A phenylalanine on an exposed β-sheet face, flanked by aliphatic and polar side chains, marked the site on the target, an Ig-like C2-type domain of human Contactin-4.

Target sequence: PNWIQKINDIHVAMEENVFWECKANGRPKPTYKWLKNGEPLLTRDRIQIEQGTLNITIVNLSDAGMYQCLAENKHGVIFSNAELS

Starting design, a 94-residue minibinder: GKSAEVEVDDKTILRVEIELLEFSEDRVRVRVKVYNSDGELIADALPRKVSDNIYAAAYANRKHGLKAFVPLVRDGDKLKLSLSINGVEIEIIL

Predicted structure:
Amino acid sequence: PNWIQKINDIHVAMEENVFWECKANGRPKPTYKWLKNGEPLLTRDRIQIEQGTLNITIVNLSDAGMYQCLAENKHGVIFSNAELS
Amino acid sequence: GKSAEVEVDDKTILRVEIELLEFSEDRVRVRVKVYNSDGELIADALPRKVSDNIYAAAYANRKHGLKAFVPLVRDGDKLKLSLSINGVEIEIIL
């Protein structure tokens, strides 16, 4: 797969919202995963993940970190990287 | 192991050392070290398995201004390391 939309570093104040979207082309159409600080990140509480989108509402200090979007199909895996500070 | 130099701005060159510790049917272990121009070790990462063929680590050293993303993908007998250091991307086949 190849990137159509990568993610970029975001600098926000506490209690603001964060939105990232990564989008890749490819055949078959790729699926997406998210990592924070090298570990899988899943939908829970203030964190909403749907395929290539990630929303964090009411950001606090614990949300700061290093994030990655993975796009994968049977032909390969690509990564897009960003920091939230 | 393999090594590479990465220029992260006009005048900063970092040295990356990559050590393949294990590459067997059930186990992949790779260690990535980054040294600054003074020879100091400023990152030491060992990607952890995050799915069947995908390993990842992220490493920050704020004292030395380092951000490293260390994704590693297994494709059969090949390992691909897609390293990102302070936004500079380097791809290494192991």

All structures, and all gains or losses in binding, came from computation and were never checked by experiment. Each variant mutated the best binder so far, the incumbent, and was judged against it.

A68E replaced a strand 7 alanine that only grazed target M66. It was predicted to be severely damaging. The binder could no longer be placed reliably on the target, perhaps because a larger, charged side chain fitted poorly beside the methionine.

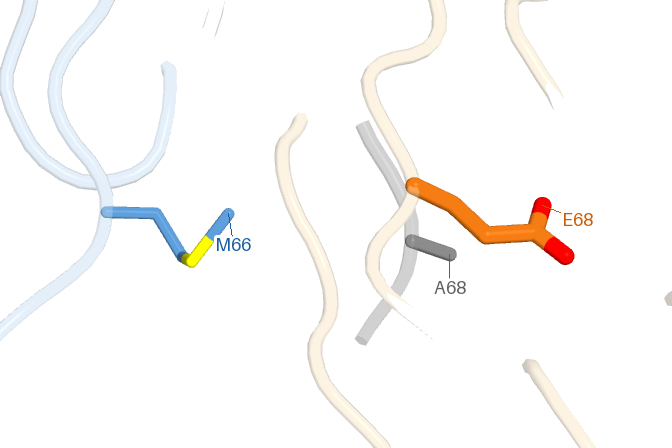
A68E near target M66, with the old side chain gray, the new one orange and the target's residues blue. Here and below, any dashes link polar atoms that lie close in one sampled model; the discussion ignores those that don't recur across predictions.

A60R changed a strand 6 alanine that also lay at the fringe of target M66. This mutation was predicted to be advantageous and was carried forward. The arginine rested against target M66 and E83 and formed a salt bridge with the latter. Its long aliphatic stem and positive tip probably suited this junction of nonpolar and acidic surface.

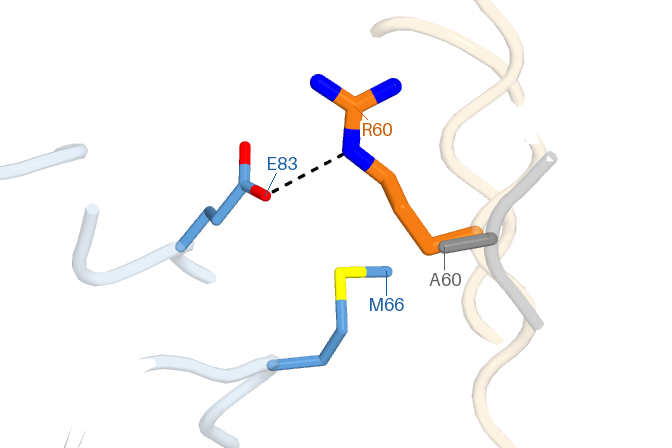
A60R with target M66 and E83.

In F69M, methionine replaced the strand 7 ring that covered target M66, Q68, N81 and A82. The predicted effect was strongly damaging. Methionine reached the same residues, but binder R60 stopped packing against target E83, and binder R62 lost a salt bridge to it. A flexible chain may have seated the binder less firmly than the flat ring.

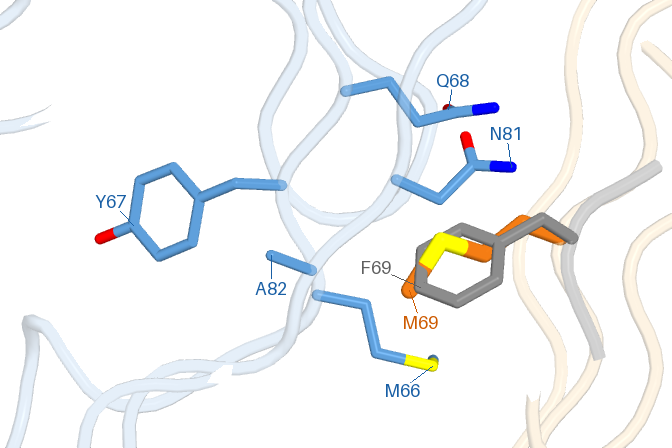
F69M among target M66, Y67, Q68, N81 and A82.

R60E reversed the charge of the arginine that met target M66 and E83, and was predicted to be damaging. The glutamate sat close to target E83, suggesting repulsion. Salt bridges from binder R62 to target E83 and from binder K67 to target D9 also disappeared.

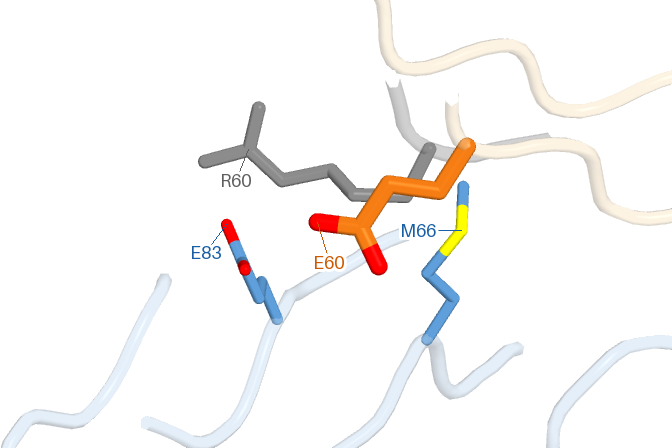
R60E beside target M66 and E83.

R60H put histidine in place of the same salt-bridging arginine. This too was damaging in the prediction. Histidine kept contact with target M66, but neither it nor binder R62 paired with target E83. It was probably too short and too rarely charged to stand in.

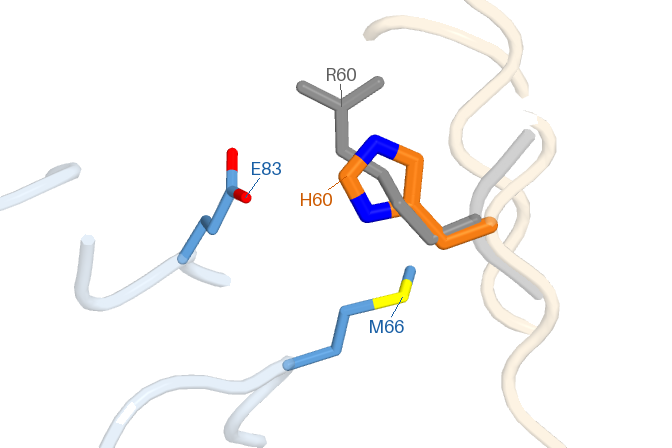
R60H with target M66 and E83.

A56Y enlarged a strand 6 alanine that lightly brushed target L35, G38 and Q68. The variant was predicted to be highly damaging. Although tyrosine lay against target L35, Q68 and F79 and hydrogen-bonded to N81, binder I54, R60 and F69 lost their packing with target L70, E83 and A82, respectively. The ring seemed to gain its contacts by wedging its neighbors away.

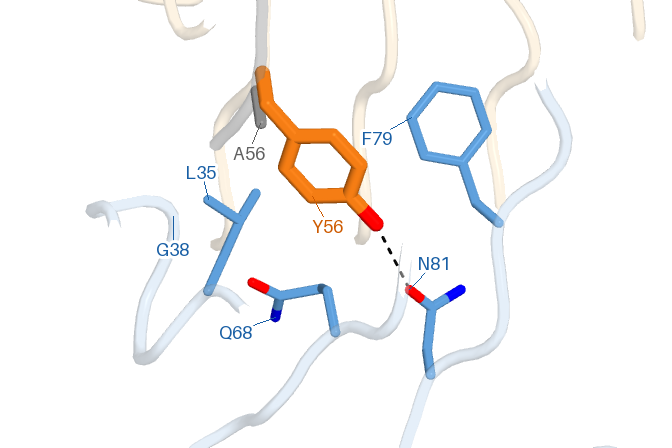
A56Y among target L35, G38, Q68, F79 and N81.

I54L moved the branch point of a strand 6 side chain nestled against target L70, V77 and F79. Computation rated the swap damaging. Leucine retained target L70 and F79 but lost V77, implying that this hydrophobic patch was sensitive to shape.

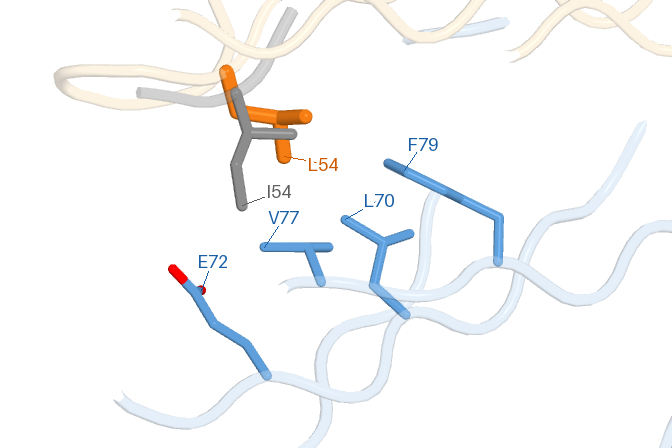
I54L facing target L70, E72, V77 and F79.

V50I+V73L+S84L altered a strand 5 valine touching target L35 and P40, a strand 7 valine touching target V77 and F79, and a strand 8 serine just within reach of target N81. Together they were predicted to be damaging. Both valine replacements kept their partners, and binder L84 now leaned on target N81. The contacts did not explain the loss or single out a mutation.

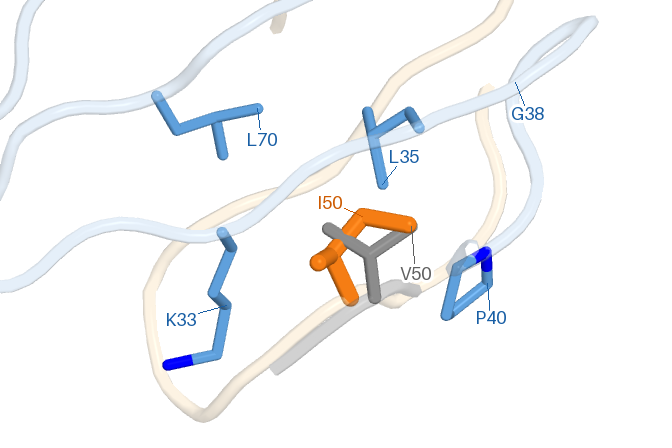
V50I with target K33, L35, G38, P40 and L70.

F69E exchanged the ring over target M66, Q68, N81 and A82 for an acid. It was predicted to be severely damaging, and no dependable binding arrangement emerged. Losing the ring's broad surface while partly burying a charge was a likely cause.

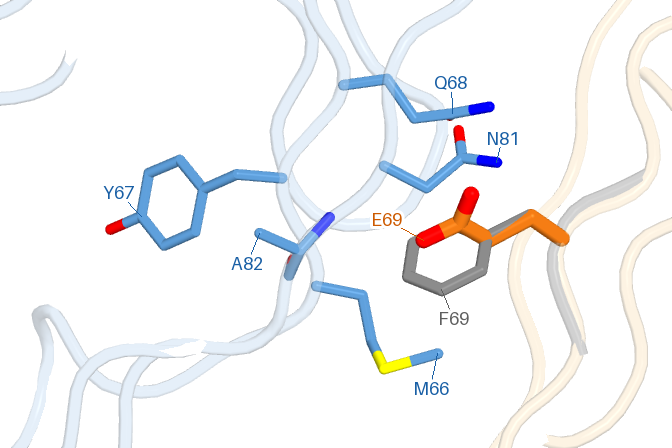
F69E, laid onto the incumbent's pose, with target M66, Y67, Q68, N81 and A82.

I54M placed an unbranched chain where isoleucine met target L70, V77 and F79. The prediction was a strongly damaging one. Those contacts all persisted and so gave no explanation, though isoleucine's stiffer, β-branched shape may have fitted better than either methionine or leucine.

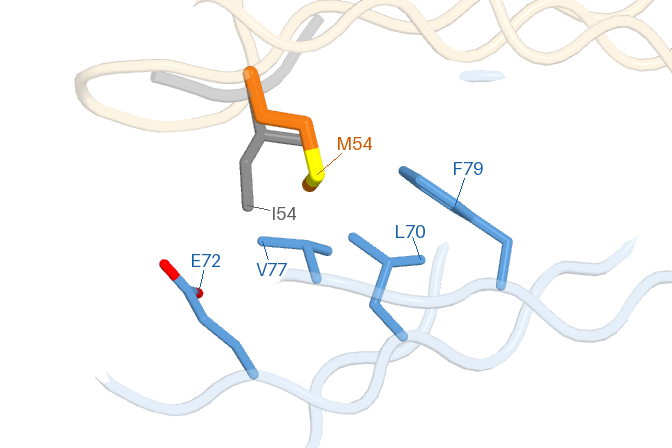
I54M facing target L70, E72, V77 and F79.

F69Q substituted a neutral amide for the phenylalanine spanning target M66, Q68, N81 and A82. Predicted to be severely damaging, it left the binder's placement uncertain. Since nonpolar, acidic and neutral polar replacements had all fared badly, the ring itself appeared to matter.

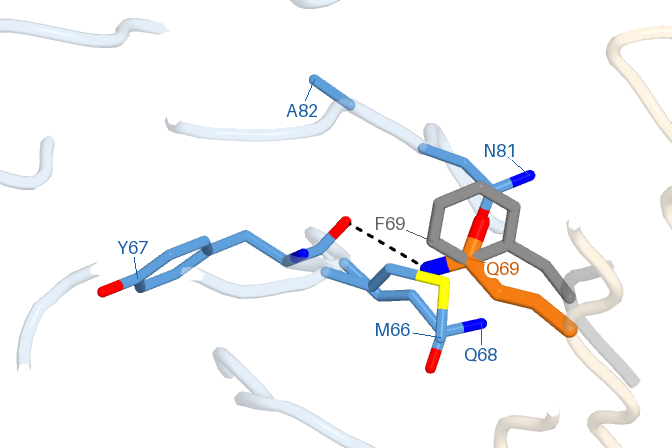
F69Q with target M66, Y67, Q68, N81 and A82.

V73L, this time alone, lengthened the valine beside target V77 and F79. It was predicted to be tolerated, with essentially no change, and the incumbent stayed. Leucine made the same contacts, suggesting room to spare. The earlier triple variant's loss therefore probably involved V50I, S84L or the combination.

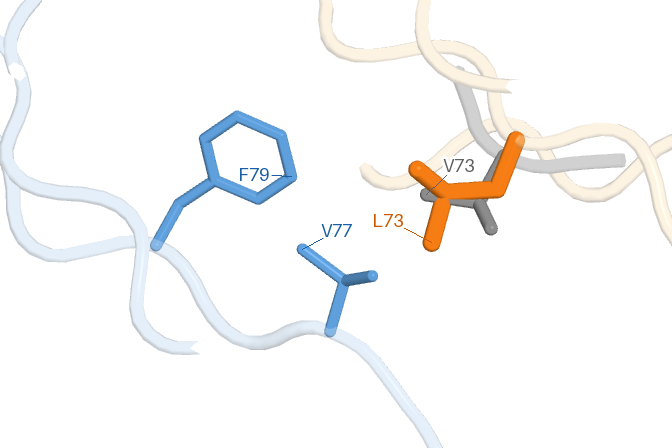
V73L beside target V77 and F79.

I54L+R60H+F69D changed the isoleucine on the hydrophobic patch around target F79, the arginine paired with target E83, and the ring between target M66 and N81. The set was predicted to be highly damaging and gave no trustworthy model of the complex. I54L and R60H had each been unfavorable alone, as had other replacements of binder F69, so all three may have contributed.

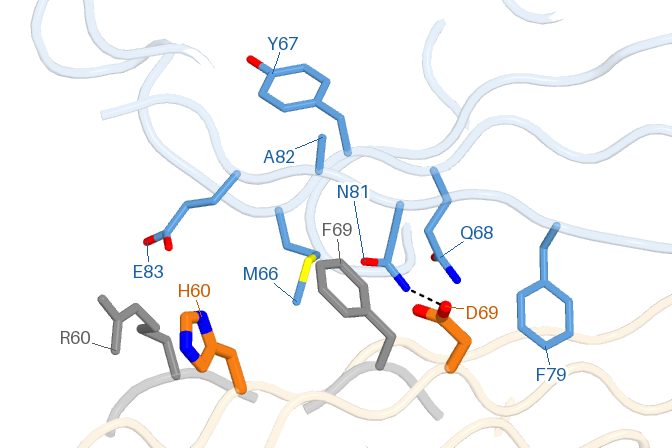
F69D and R60H with target M66, Y67, Q68, F79, N81, A82 and E83.

K67H removed a strand 7 lysine that formed salt bridges with target D9 and E83. Its effect was computed to be damaging. Histidine touched target E83 and hydrogen-bonded to it, but the lysine's salt bridges were gone, as were binder R60's packing and binder R62's salt bridge with that glutamate. This acidic corner apparently preferred a full positive charge.

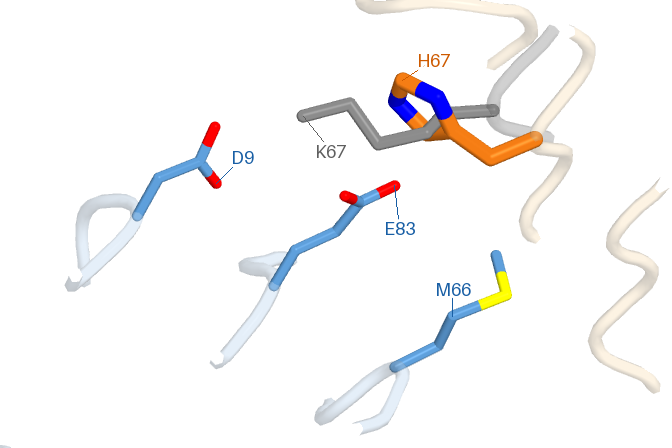
K67H near target D9, M66 and E83.

P71G took out a strand 7 proline that rested on target F79. It was predicted to be strongly advantageous, and the variant became the incumbent. Glycine hardly reached target F79, but binder V70 gained a backbone hydrogen bond to target Q68, and binder E89 gained a salt bridge with target K6. Proline fits poorly in regular β-strands, so its removal plausibly let the strand settle against the target.

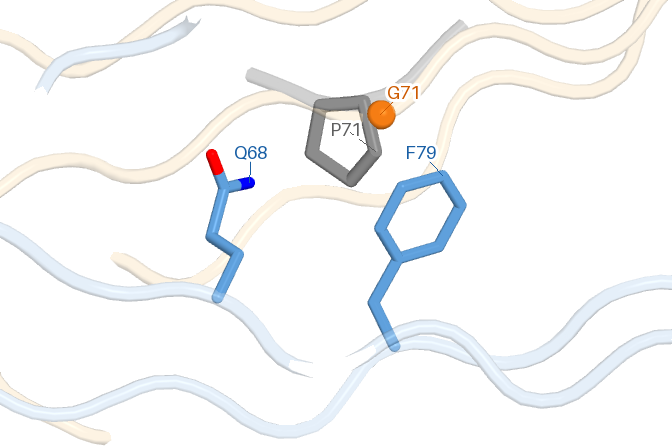
P71G with target Q68 and F79.

R60K swapped the arginine lying against target M66 and E83 for another cation. The mutation was tolerated in the prediction, about level with the incumbent, and arginine was retained. Lysine kept the packing and salt bridge with target E83, although contact with target M66 and binder R62's salt bridge were lost. A long, positively charged side chain seemed to be the main requirement.

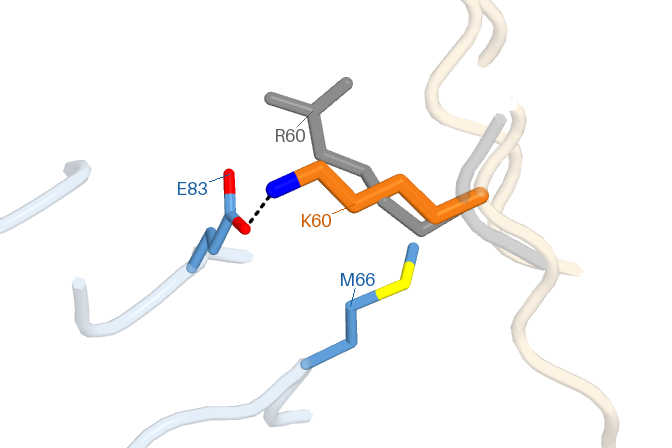
R60K beside target M66 and E83.

A68L+D75N+S84D changed the alanine that skimmed target M66, a strand 7 aspartate with no lasting target contact, and the serine at the edge of target N81. The combination was predicted to be advantageous and became the incumbent. Binder D84 lay against target N81 and hydrogen-bonded to it, while binder L68 remained marginal and N75 found no regular partner. The hydrogen bond was a plausible contributor, but none of these mutations was tested alone.

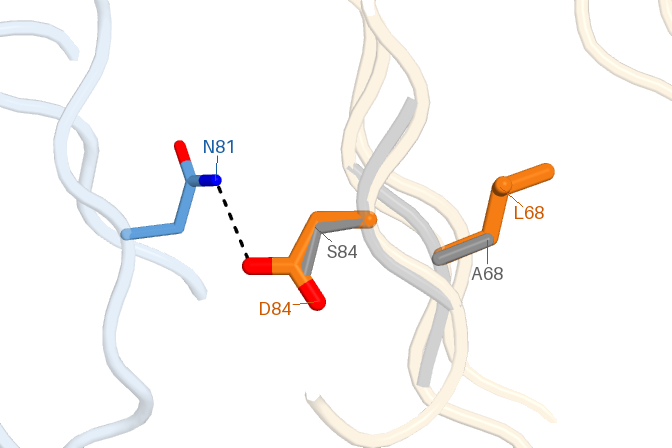
S84D and A68L with target N81.

The best design overall carried A60R+A68L+P71G+D75N+S84D. It had a confidently modelled interface and was predicted to bind far better than the start.

Final sequence: GKSAEVEVDDKTILRVEIELLEFSEDRVRVRVKVYNSDGELIADALPRKVSDNIYAAAYRNRKHGLKLFVGLVRNGDKLKLSLDINGVEIEIIL

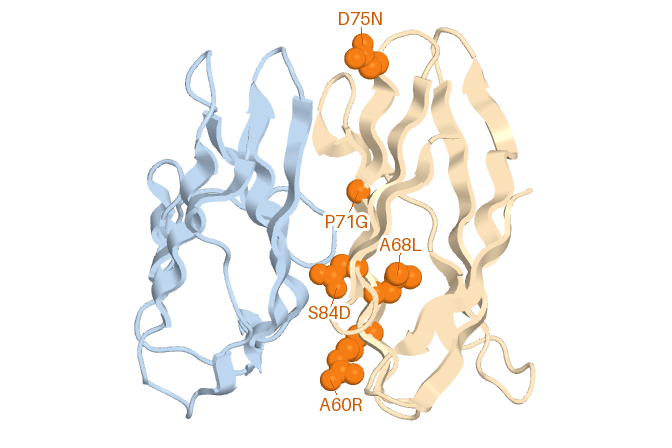
The final complex, with the target pale blue, the binder pale orange and side chains that differ from the start as orange spheres.

The predictions favored a binder with a closely fitted nonpolar center: phenylalanine at 69 over target M66, Q68, N81 and A82, and isoleucine at 54 against target L70, V77 and F79. Around it, binder V50 covered target L35 and P40, position 73 accepted valine or leucine, and position 56 did better small. Glycine was much preferred to proline at binder 71, apparently allowing the neighboring backbone to bond to target Q68.

At the rim, the predictions favored arginine or lysine at binder 60 and lysine at 67, facing target E83 and D9 with support from binder R62. The final model also paired binder R48 with target E39, binder E89 with target K6, and binder D84 with target N81, though their separate value was untested. The binder changes to avoid were losing the ring at 69, reshaping 54, adding a bulky ring at 56, placing glutamate at 60 or 68, and trading the cation at 60 or 67 for histidine.